# Editing a nanobody against Collinsella HPr

The target is the phosphocarrier protein HPr from Collinsella.

Target sequence: MLEFSHVLLGPEGLHARPVTCICSEAHLWKSSITVTLGGLSVNATDLMGLMGLMAKCGDELIVTVNGPDEEACCEAMRSVFDF

Starting nanobody, numbered sequentially along the chain: QVQLVESGGGLVQAGGSLRLSCAVSGRGARLLSAGWFRQAPGKEREFVAGISWSDGKPYVADSAKGRFTISRDNAKNSVYLQMDSLKPEDTALYYCAALFGGNDEVELIPFPGLYWGQGTQVTVSS

This is the structural model for those sequences.
């Protein structure tokens, strides 16, 4: 199991464009990918769940990756969180 | 080809209700989730409500919580937005959005993608 955090930098927070990128990448991997804000957790393959986090600029997201390809998956997910 | 058809928009007085419908069709594609976004003139498109297709779990934006209810009909591949206690600030073009995933039988759609309808206008007068 691998984990990293990301603080949202953009004024629009976690809006549809970055969420689509996150969700698209998540679907390429066998690992389970969970995005957590505070006490709320959603699977990164659930686009509407990601939108429902309502994450805003300055919020810290925790990304948890667990699975057979978790090392490569985690590296790819880190690259997607550039916003 | 994926097709999203919205209906149910219109002009309504403040305090009123509307029900939006979105029929989602697509050959061979698997629907993963669907929802509603809206865009008022001069503003960014914003999330309103969404629903996960596998378990029907709903998500509603803070601005609509307690007033809007999202639901689905799995058999008809349709998603609905019940909008109650409408306010003038709810005036916007409402878009249905659907996320589709790949299917082993349909390798021609290898990547889940977010698809948008053309939008239905909701206008709330005071």
């Amino acid at each position: 199991m691998l984990e990293f955090s990301h603080v949202l930098l953009g004024p629009e927070g976690l809006h549809a464009r970055p969420v689509t990128c996150i969700c698209s990448e998540a679907h390429l991997w066998k690992s389970s990918i969970t995005v957590t804000l505070g006490g709320l957790s959603v699977n990164a393959t659930d686009l509407m769940g990601l939108m429902g986090l309502m994450a805003k600029c300055g919020d810290e997201l925790i990304v948890t990756v667990n699975g057979p390809d978790e090392e490569a998956c985690c590296e790819a997910m880190r690259s997607v969180f550039d916003f | 080809q994926v097709q999203l058809v919205e209906s149910g928009g219109g002009l309504v007085q403040a305090g009123g209700s509307l029900r939006l419908s979105c029929a989602v069709s697509g050959r061979g594609a698997r629907l993963l989730s669907a929802g509603w976004f809206r865009q008022a003139p001069g503003k960014e498109r914003e999330f309103v409500a969404g629903i996960s297709w596998s378990d029907g779990k709903p998500y509603v934006a803070d601005s609509a919580k307690g007033r809007f209810t999202i639901s689905r009909d799995n058999a008809k591949n349709s998603v609905y937005l019940q909008m109650d206690s409408l306010k003038p600030e709810d005036t916007a073009l409402y878009y249905c959005a659907a996320l589709f995933g790949g299917n082993d039988e349909v390798e021609l759609i290898p990547f889940p993608g977010l698809y948008w309808g053309q939008g239905t206008q909701v206008t709330v007068s005071s």

All structures and binding outcomes described here are computed predictions, and none comes from an experiment.

## CDR2 and its neighbours around target Asp46

The first candidate, L32I + S52I + P112K, is expected to be a much weaker binder than the starting design. Originally, the binder's Leu32 grazes target His27, Pro112 rests against the same histidine, and Ser52 forms a hydrogen bond with target Asp46. The edited nanobody has no reliable predicted placement on the target. Isoleucine cannot make the serine's hydrogen bond, and lysine replaces a compact ring with a flexible, charged chain, but the three edits cannot be judged separately.

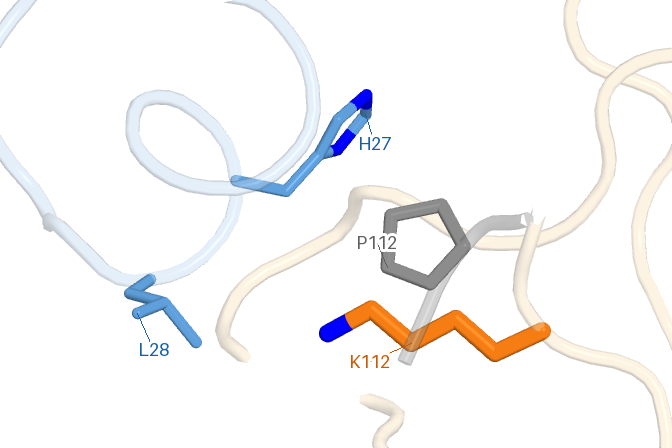
P112K beside target His27 and Leu28, with the variant laid onto the earlier pose, the old side chain in gray, the new one in orange and target residues in blue. Only one of the repeated predictions is pictured each time, with dashes for its possible hydrogen bonds; only those that persist from model to model count as bonds in the text.

With S33V + Y59F + A97I, predicted binding is far weaker, and the model settles on no convincing arrangement. In the starting design, Ser33 lies against target Met48 and Ala97 just reaches it. Tyr59 hydrogen-bonds to Asp46 while covering the target's Met48, Gly49 and Gly52. Phenylalanine lacks the hydroxyl for that bond, and the two larger, branched residues may crowd Met48. Any of these changes could be responsible.

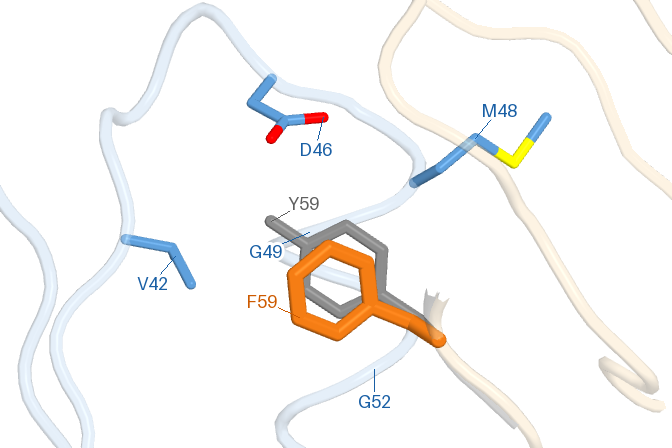
Y59F near target Asp46, Met48, Gly49 and Gly52, with the variant laid onto the earlier pose.

Y59L alone is also expected to give a much weaker binder, again without a dependable pose. Leucine keeps some hydrophobic bulk but offers neither a hydroxyl for Asp46 nor a flat ring to lay over the target's glycines, which leave their backbone exposed. This single edit shows that the prediction is sensitive to Tyr59, although it does not say whether the ring or the hydroxyl matters more.

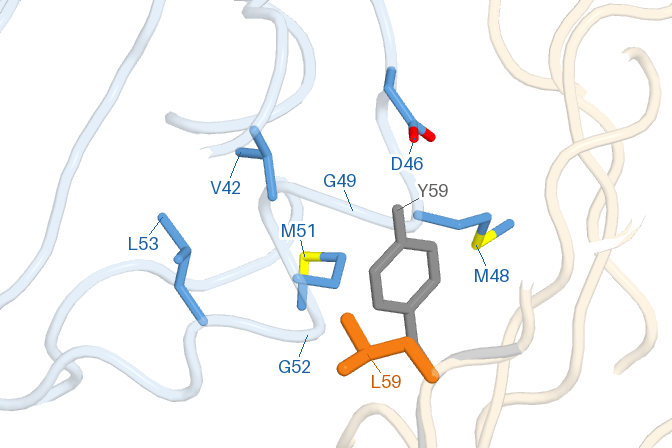
Y59L among target Asp46, Met48, Gly49, Met51 and Gly52, with the variant laid onto the earlier pose.

A large loss of predicted binding follows I51L + Y59E + L114E, and the complex becomes too uncertain to read new contacts from. The binder's Ile51 only brushes Met48 in the starting design, whereas Leu114 sits against target Leu47. Glutamate at 59 would bring a negative charge toward Asp46, and glutamate at 114 would put another beside a hydrophobic side chain. Both look unfavourable, though neither is isolated here. The starting sequence remains the working design.

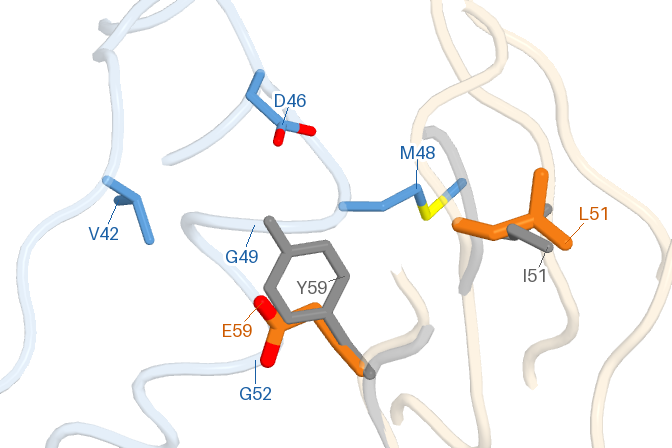
Y59E and I51L near target Asp46, Met48, Gly49 and Gly52, with the variant laid onto the earlier pose.

## CDR3 and CDR1 beside target Leu47 and Met48

The candidate L99F is expected to be a stronger binder. Leu99, in CDR3, contacts target Leu47; phenylalanine keeps that contact and extends to the target's Cys23 and His27. Elsewhere, the framework residue Phe37 gains a contact with target Ala16. The broader ring probably fills a largely nonpolar space between helical segments of the target more completely than leucine does. This candidate becomes the working design.

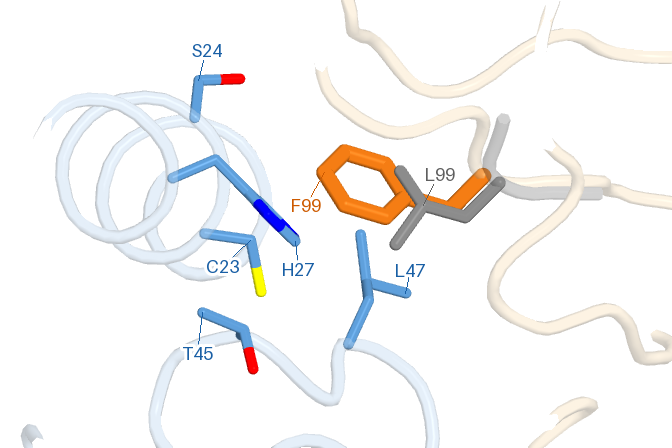
L99F among target Cys23, Ser24, His27, Thr45 and Leu47.

G102A leaves predicted binding about where it is. Neither glycine nor alanine at this CDR3 position has a lasting contact with the target, so the added methyl group apparently has nothing to engage. The edit is not kept.

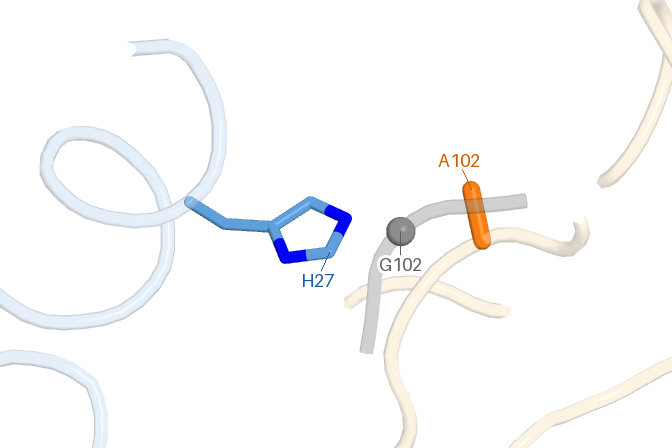
G102A with target His27.

S33A is expected to make a far weaker binder. Ser33, in CDR1, lies against target Met48, and with alanine in its place no trustworthy complex emerges. The contacts do not explain so large an effect from removing one hydroxyl, since the serine has no predicted hydrogen bond to the target. It may help hold the nanobody's own loops in shape, but that is conjecture.

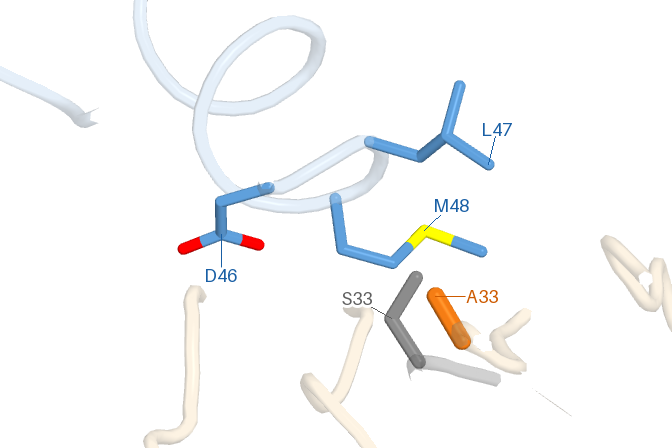
S33A beside target Asp46, Leu47 and Met48.

At the next position along, A34G is expected to bind about as well as the working design. Alanine and glycine both make only glancing contact with Met48, which suggests that the methyl group contributes little to the interface. Ala34 stays.

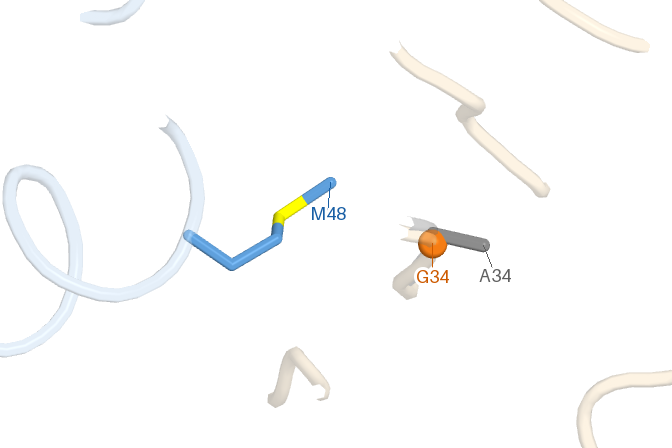
A34G with target Met48.

Predicted binding is similarly unmoved by L108R. Swapping a hydrophobic side chain for a charged one is a substantial chemical change, but neither residue engages the target from this part of CDR3. The working design still differs from the start only by L99F.

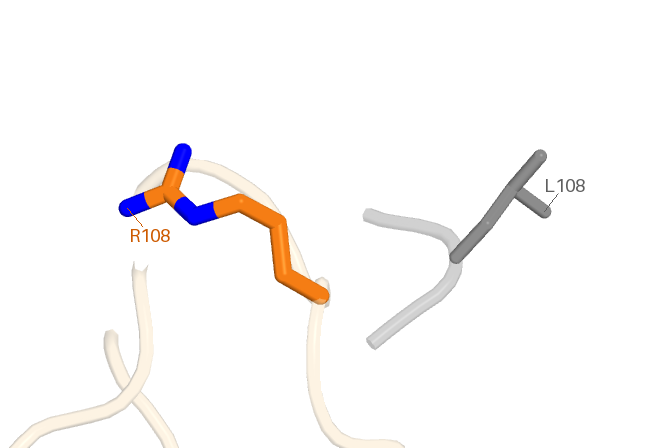
L108R, with the old binder laid onto the new pose and no target residue near enough to draw.

## CDR2 opposite target Asp46 and Met48

A stronger binder is expected from S52R. Where serine offers target Asp46 a hydrogen bond, arginine forms a salt bridge and also lies against the aspartate. Tyr59 gives up its contact with target Gly52, but the charge pairing seems to outweigh that loss. A preference for a polar partner here would also fit the earlier result with isoleucine, although that edit came with others. Arg52 joins Phe99 in the working design.

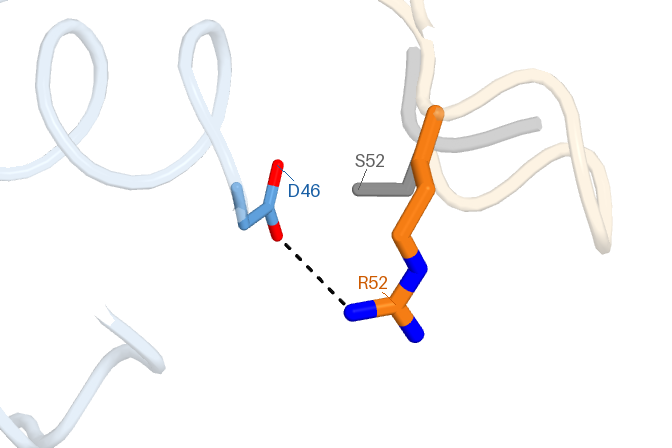
S52R with target Asp46.

G50Y, two residues away, is expected to be a much weaker binder. The binder's Gly50 makes only slight contact with target Met48, and the tyrosine variant cannot be placed on the target with confidence. A likely reason is that the target comes too close here to admit a large ring. A light contact from glycine need not mean that there is room to fill.

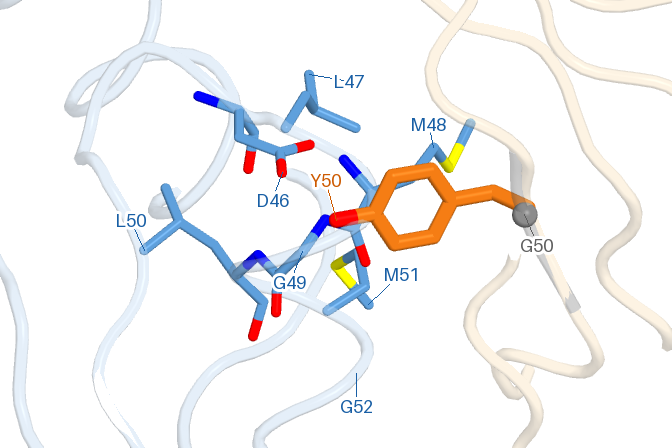
G50Y beside the target stretch from Asp46 to Gly52, with the variant laid onto the earlier pose.

## The loops around target His27, Leu47 and Met48

The candidate G101L + E107G + L108G is expected to bind more strongly. Gly101 has no steady partner, but Leu101 reaches target His27, which Phe99 already touches. The framework residue Phe47 also picks up a contact with target Gly52. Positions 107 and 108 remain clear of the target before and after the change. The new leucine contact is the most visible explanation, yet the two glycines could matter by letting CDR3 adopt a different shape, and no candidate separates these effects. All three edits are carried into the working design.

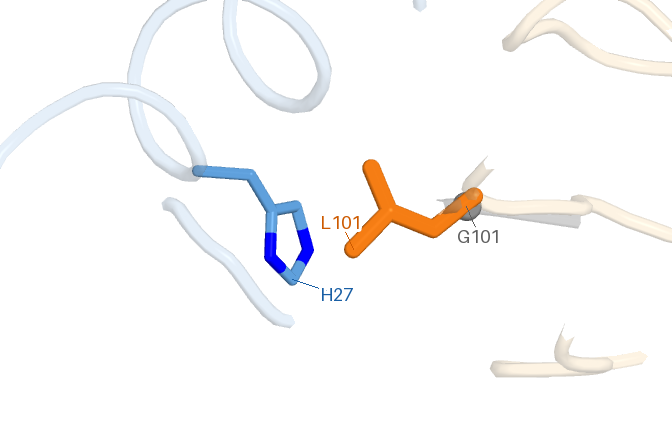
G101L with target His27.

A34M makes no appreciable difference to predicted binding and is set aside. Despite its length, methionine only skims target Met48, just as alanine does. Together with the glycine result, this suggests that side-chain size at position 34 has little bearing on the interface.

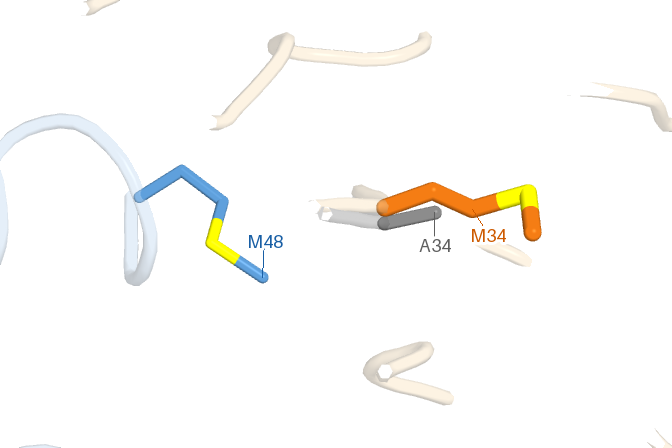
A34M with target Met48.

The combination A34M + F100L + E105P is expected to be neither a stronger nor a weaker binder. Position 34 keeps its marginal contact with Met48, and the old and new residues at 100 and 105 have no persistent contact with the target. Leu101 loses its contact with His27 without an evident penalty, a further reason for caution in crediting the earlier gain to that contact alone. None of these edits is retained.

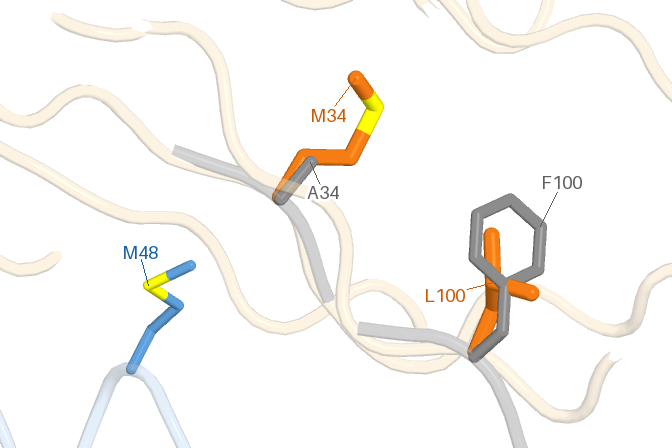
A34M and F100L with target Met48.

For A34M + P58T + D104T, expected binding again matches that of the working design, which stays as it is. Met34 remains at the fringe of Met48, while position 58 in CDR2 and position 104 in CDR3 do not engage the target with either residue. Arg52 no longer lies as closely along Asp46, but its salt bridge persists.

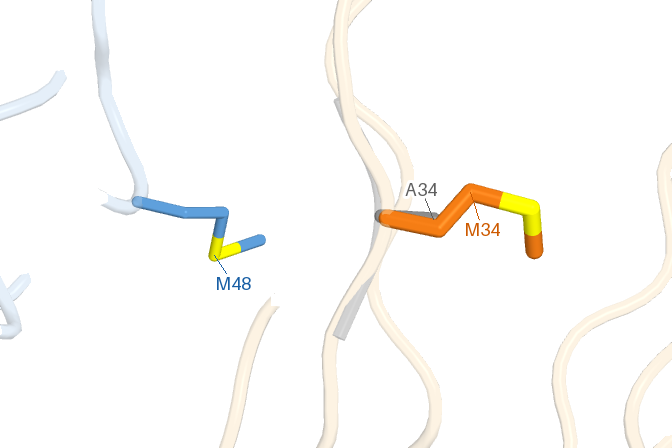
A34M from this candidate, with target Met48.

Taken alone, D104T is expected to give an equally good binder and is not adopted. Neither aspartate nor threonine holds a contact with the target, so the negative charge at this position appears to matter little.

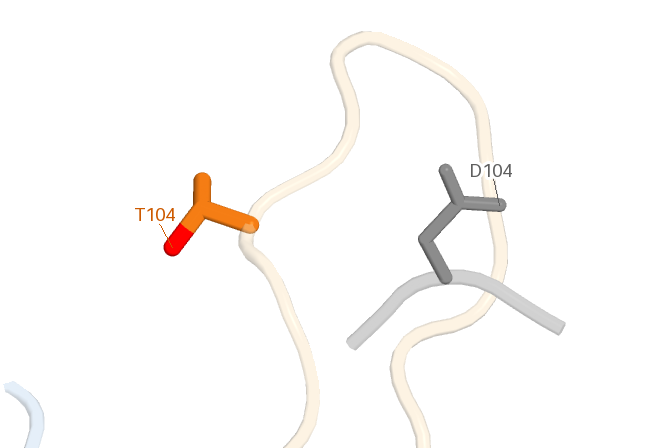
D104T, with the old binder laid onto the new pose and no target residue within drawing range.

L32E + A97F + F99L is expected to be a far weaker binder, with no well-defined position on the target. In the working design, Leu32 now rests against target His27, Ala97 lightly touches Met48, and Phe99 spans Cys23, His27 and Leu47. Returning to leucine at 99 undoes an earlier gain, but the starting design has a defined pose with that leucine, so the reversal is probably not the whole story. A charge at 32 or a bulky ring beside Met48 may add to the damage.

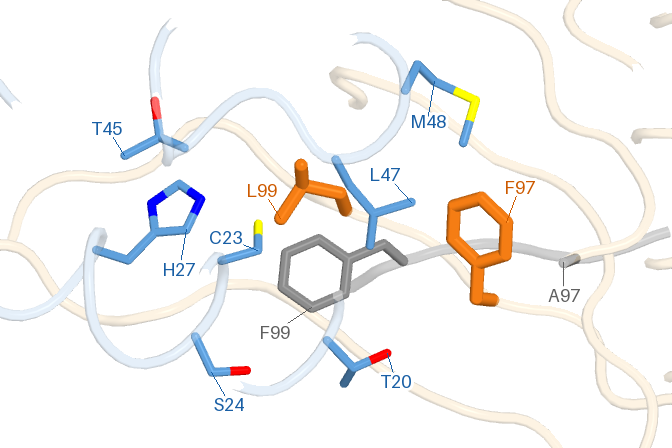
F99L and A97F among target Thr20, Cys23, Ser24, His27, Leu47 and Met48.

P58T by itself leaves expected binding essentially level, and the proline stays. Neither residue has a steady contact with the target. As in the combination that included this edit, Arg52 loses its close packing with Asp46 while keeping the salt bridge, which suggests that the charge pairing is the more important part of the arginine's contribution.

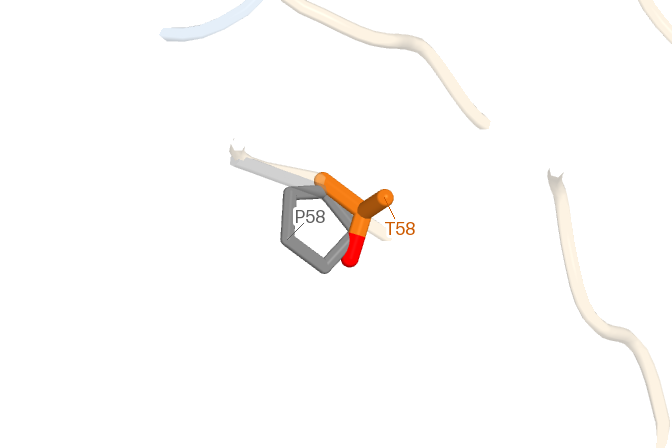
P58T, with no target residue close enough to be shown.

With L114F, the nanobody is expected to be a much weaker binder. Leucine and phenylalanine both contact target Leu47, and no other contact is gained or lost, so the contacts alone do not account for the drop. The wider, more rigid ring may fit poorly here. The same substitution is favourable at position 99, also beside Leu47, which shows how local such preferences can be. Leu114 is retained.

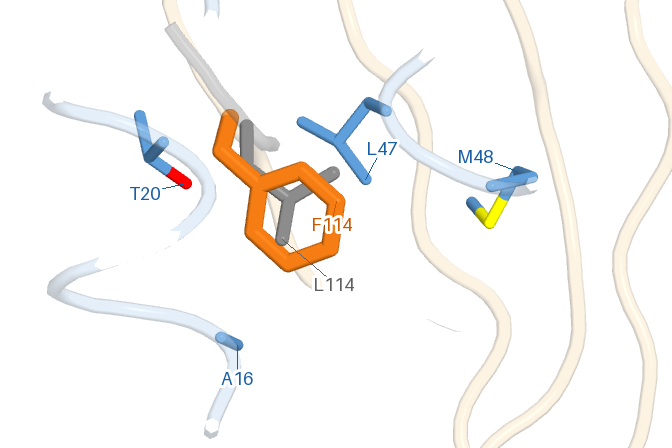
L114F among target Ala16, Thr20, Leu47 and Met48.

## The interface as a whole

The best design carries S52R + L99F + G101L + E107G + L108G. It is expected to be a much stronger binder than the starting nanobody, and its interface is predicted with confidence.

Final sequence: QVQLVESGGGLVQAGGSLRLSCAVSGRGARLLSAGWFRQAPGKEREFVAGIRWSDGKPYVADSAKGRFTISRDNAKNSVYLQMDSLKPEDTALYYCAAFFLGNDEVGGIPFPGLYWGQGTQVTVSS

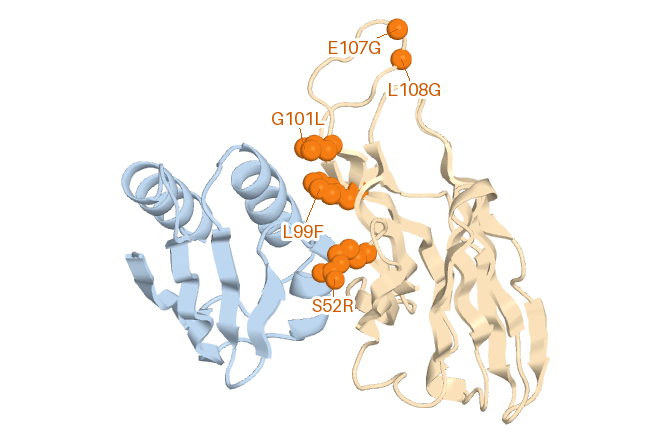
The complete final complex, with the target in pale blue, the binder in pale orange and side chains that differ from the start as orange spheres.

The predictions favour a binder that covers the target's Leu47 and Met48 with closely fitted side chains and meets the adjacent Asp46 with polar ones. At Asp46, the preferred pairing is a positively charged Arg52 alongside Tyr59, whose hydroxyl forms a hydrogen bond while its ring covers Met48 and Gly49. The patch formed by target Cys23, His27 and Leu47 favours an aromatic ring at binder position 99. Leu32 and Leu101 add hydrophobic contact with His27, though their individual contributions are not established, and position 114 suits leucine much better than phenylalanine.

The framework completes the predicted surface: Phe37 meets target Ala16, Met48 and Met51, Phe47 meets Met51 and Gly52, Ala61 meets Met54, and Trp116 meets Ala16. These positions are untested, as is the binder's Glu44, which remains near the like charge of target Glu12.

Around Met48, the predictions favour keeping Ser33 and Gly50, and probably a small residue at 97. They argue against losing Tyr59, forcing large rings into positions 50 or 114 and, less certainly, placing acidic side chains beside Asp46 or Leu47. The edits tried at 34, 58, 100, 102, 104 and 105, where contact with the target is slight or absent, offer no predicted advantage.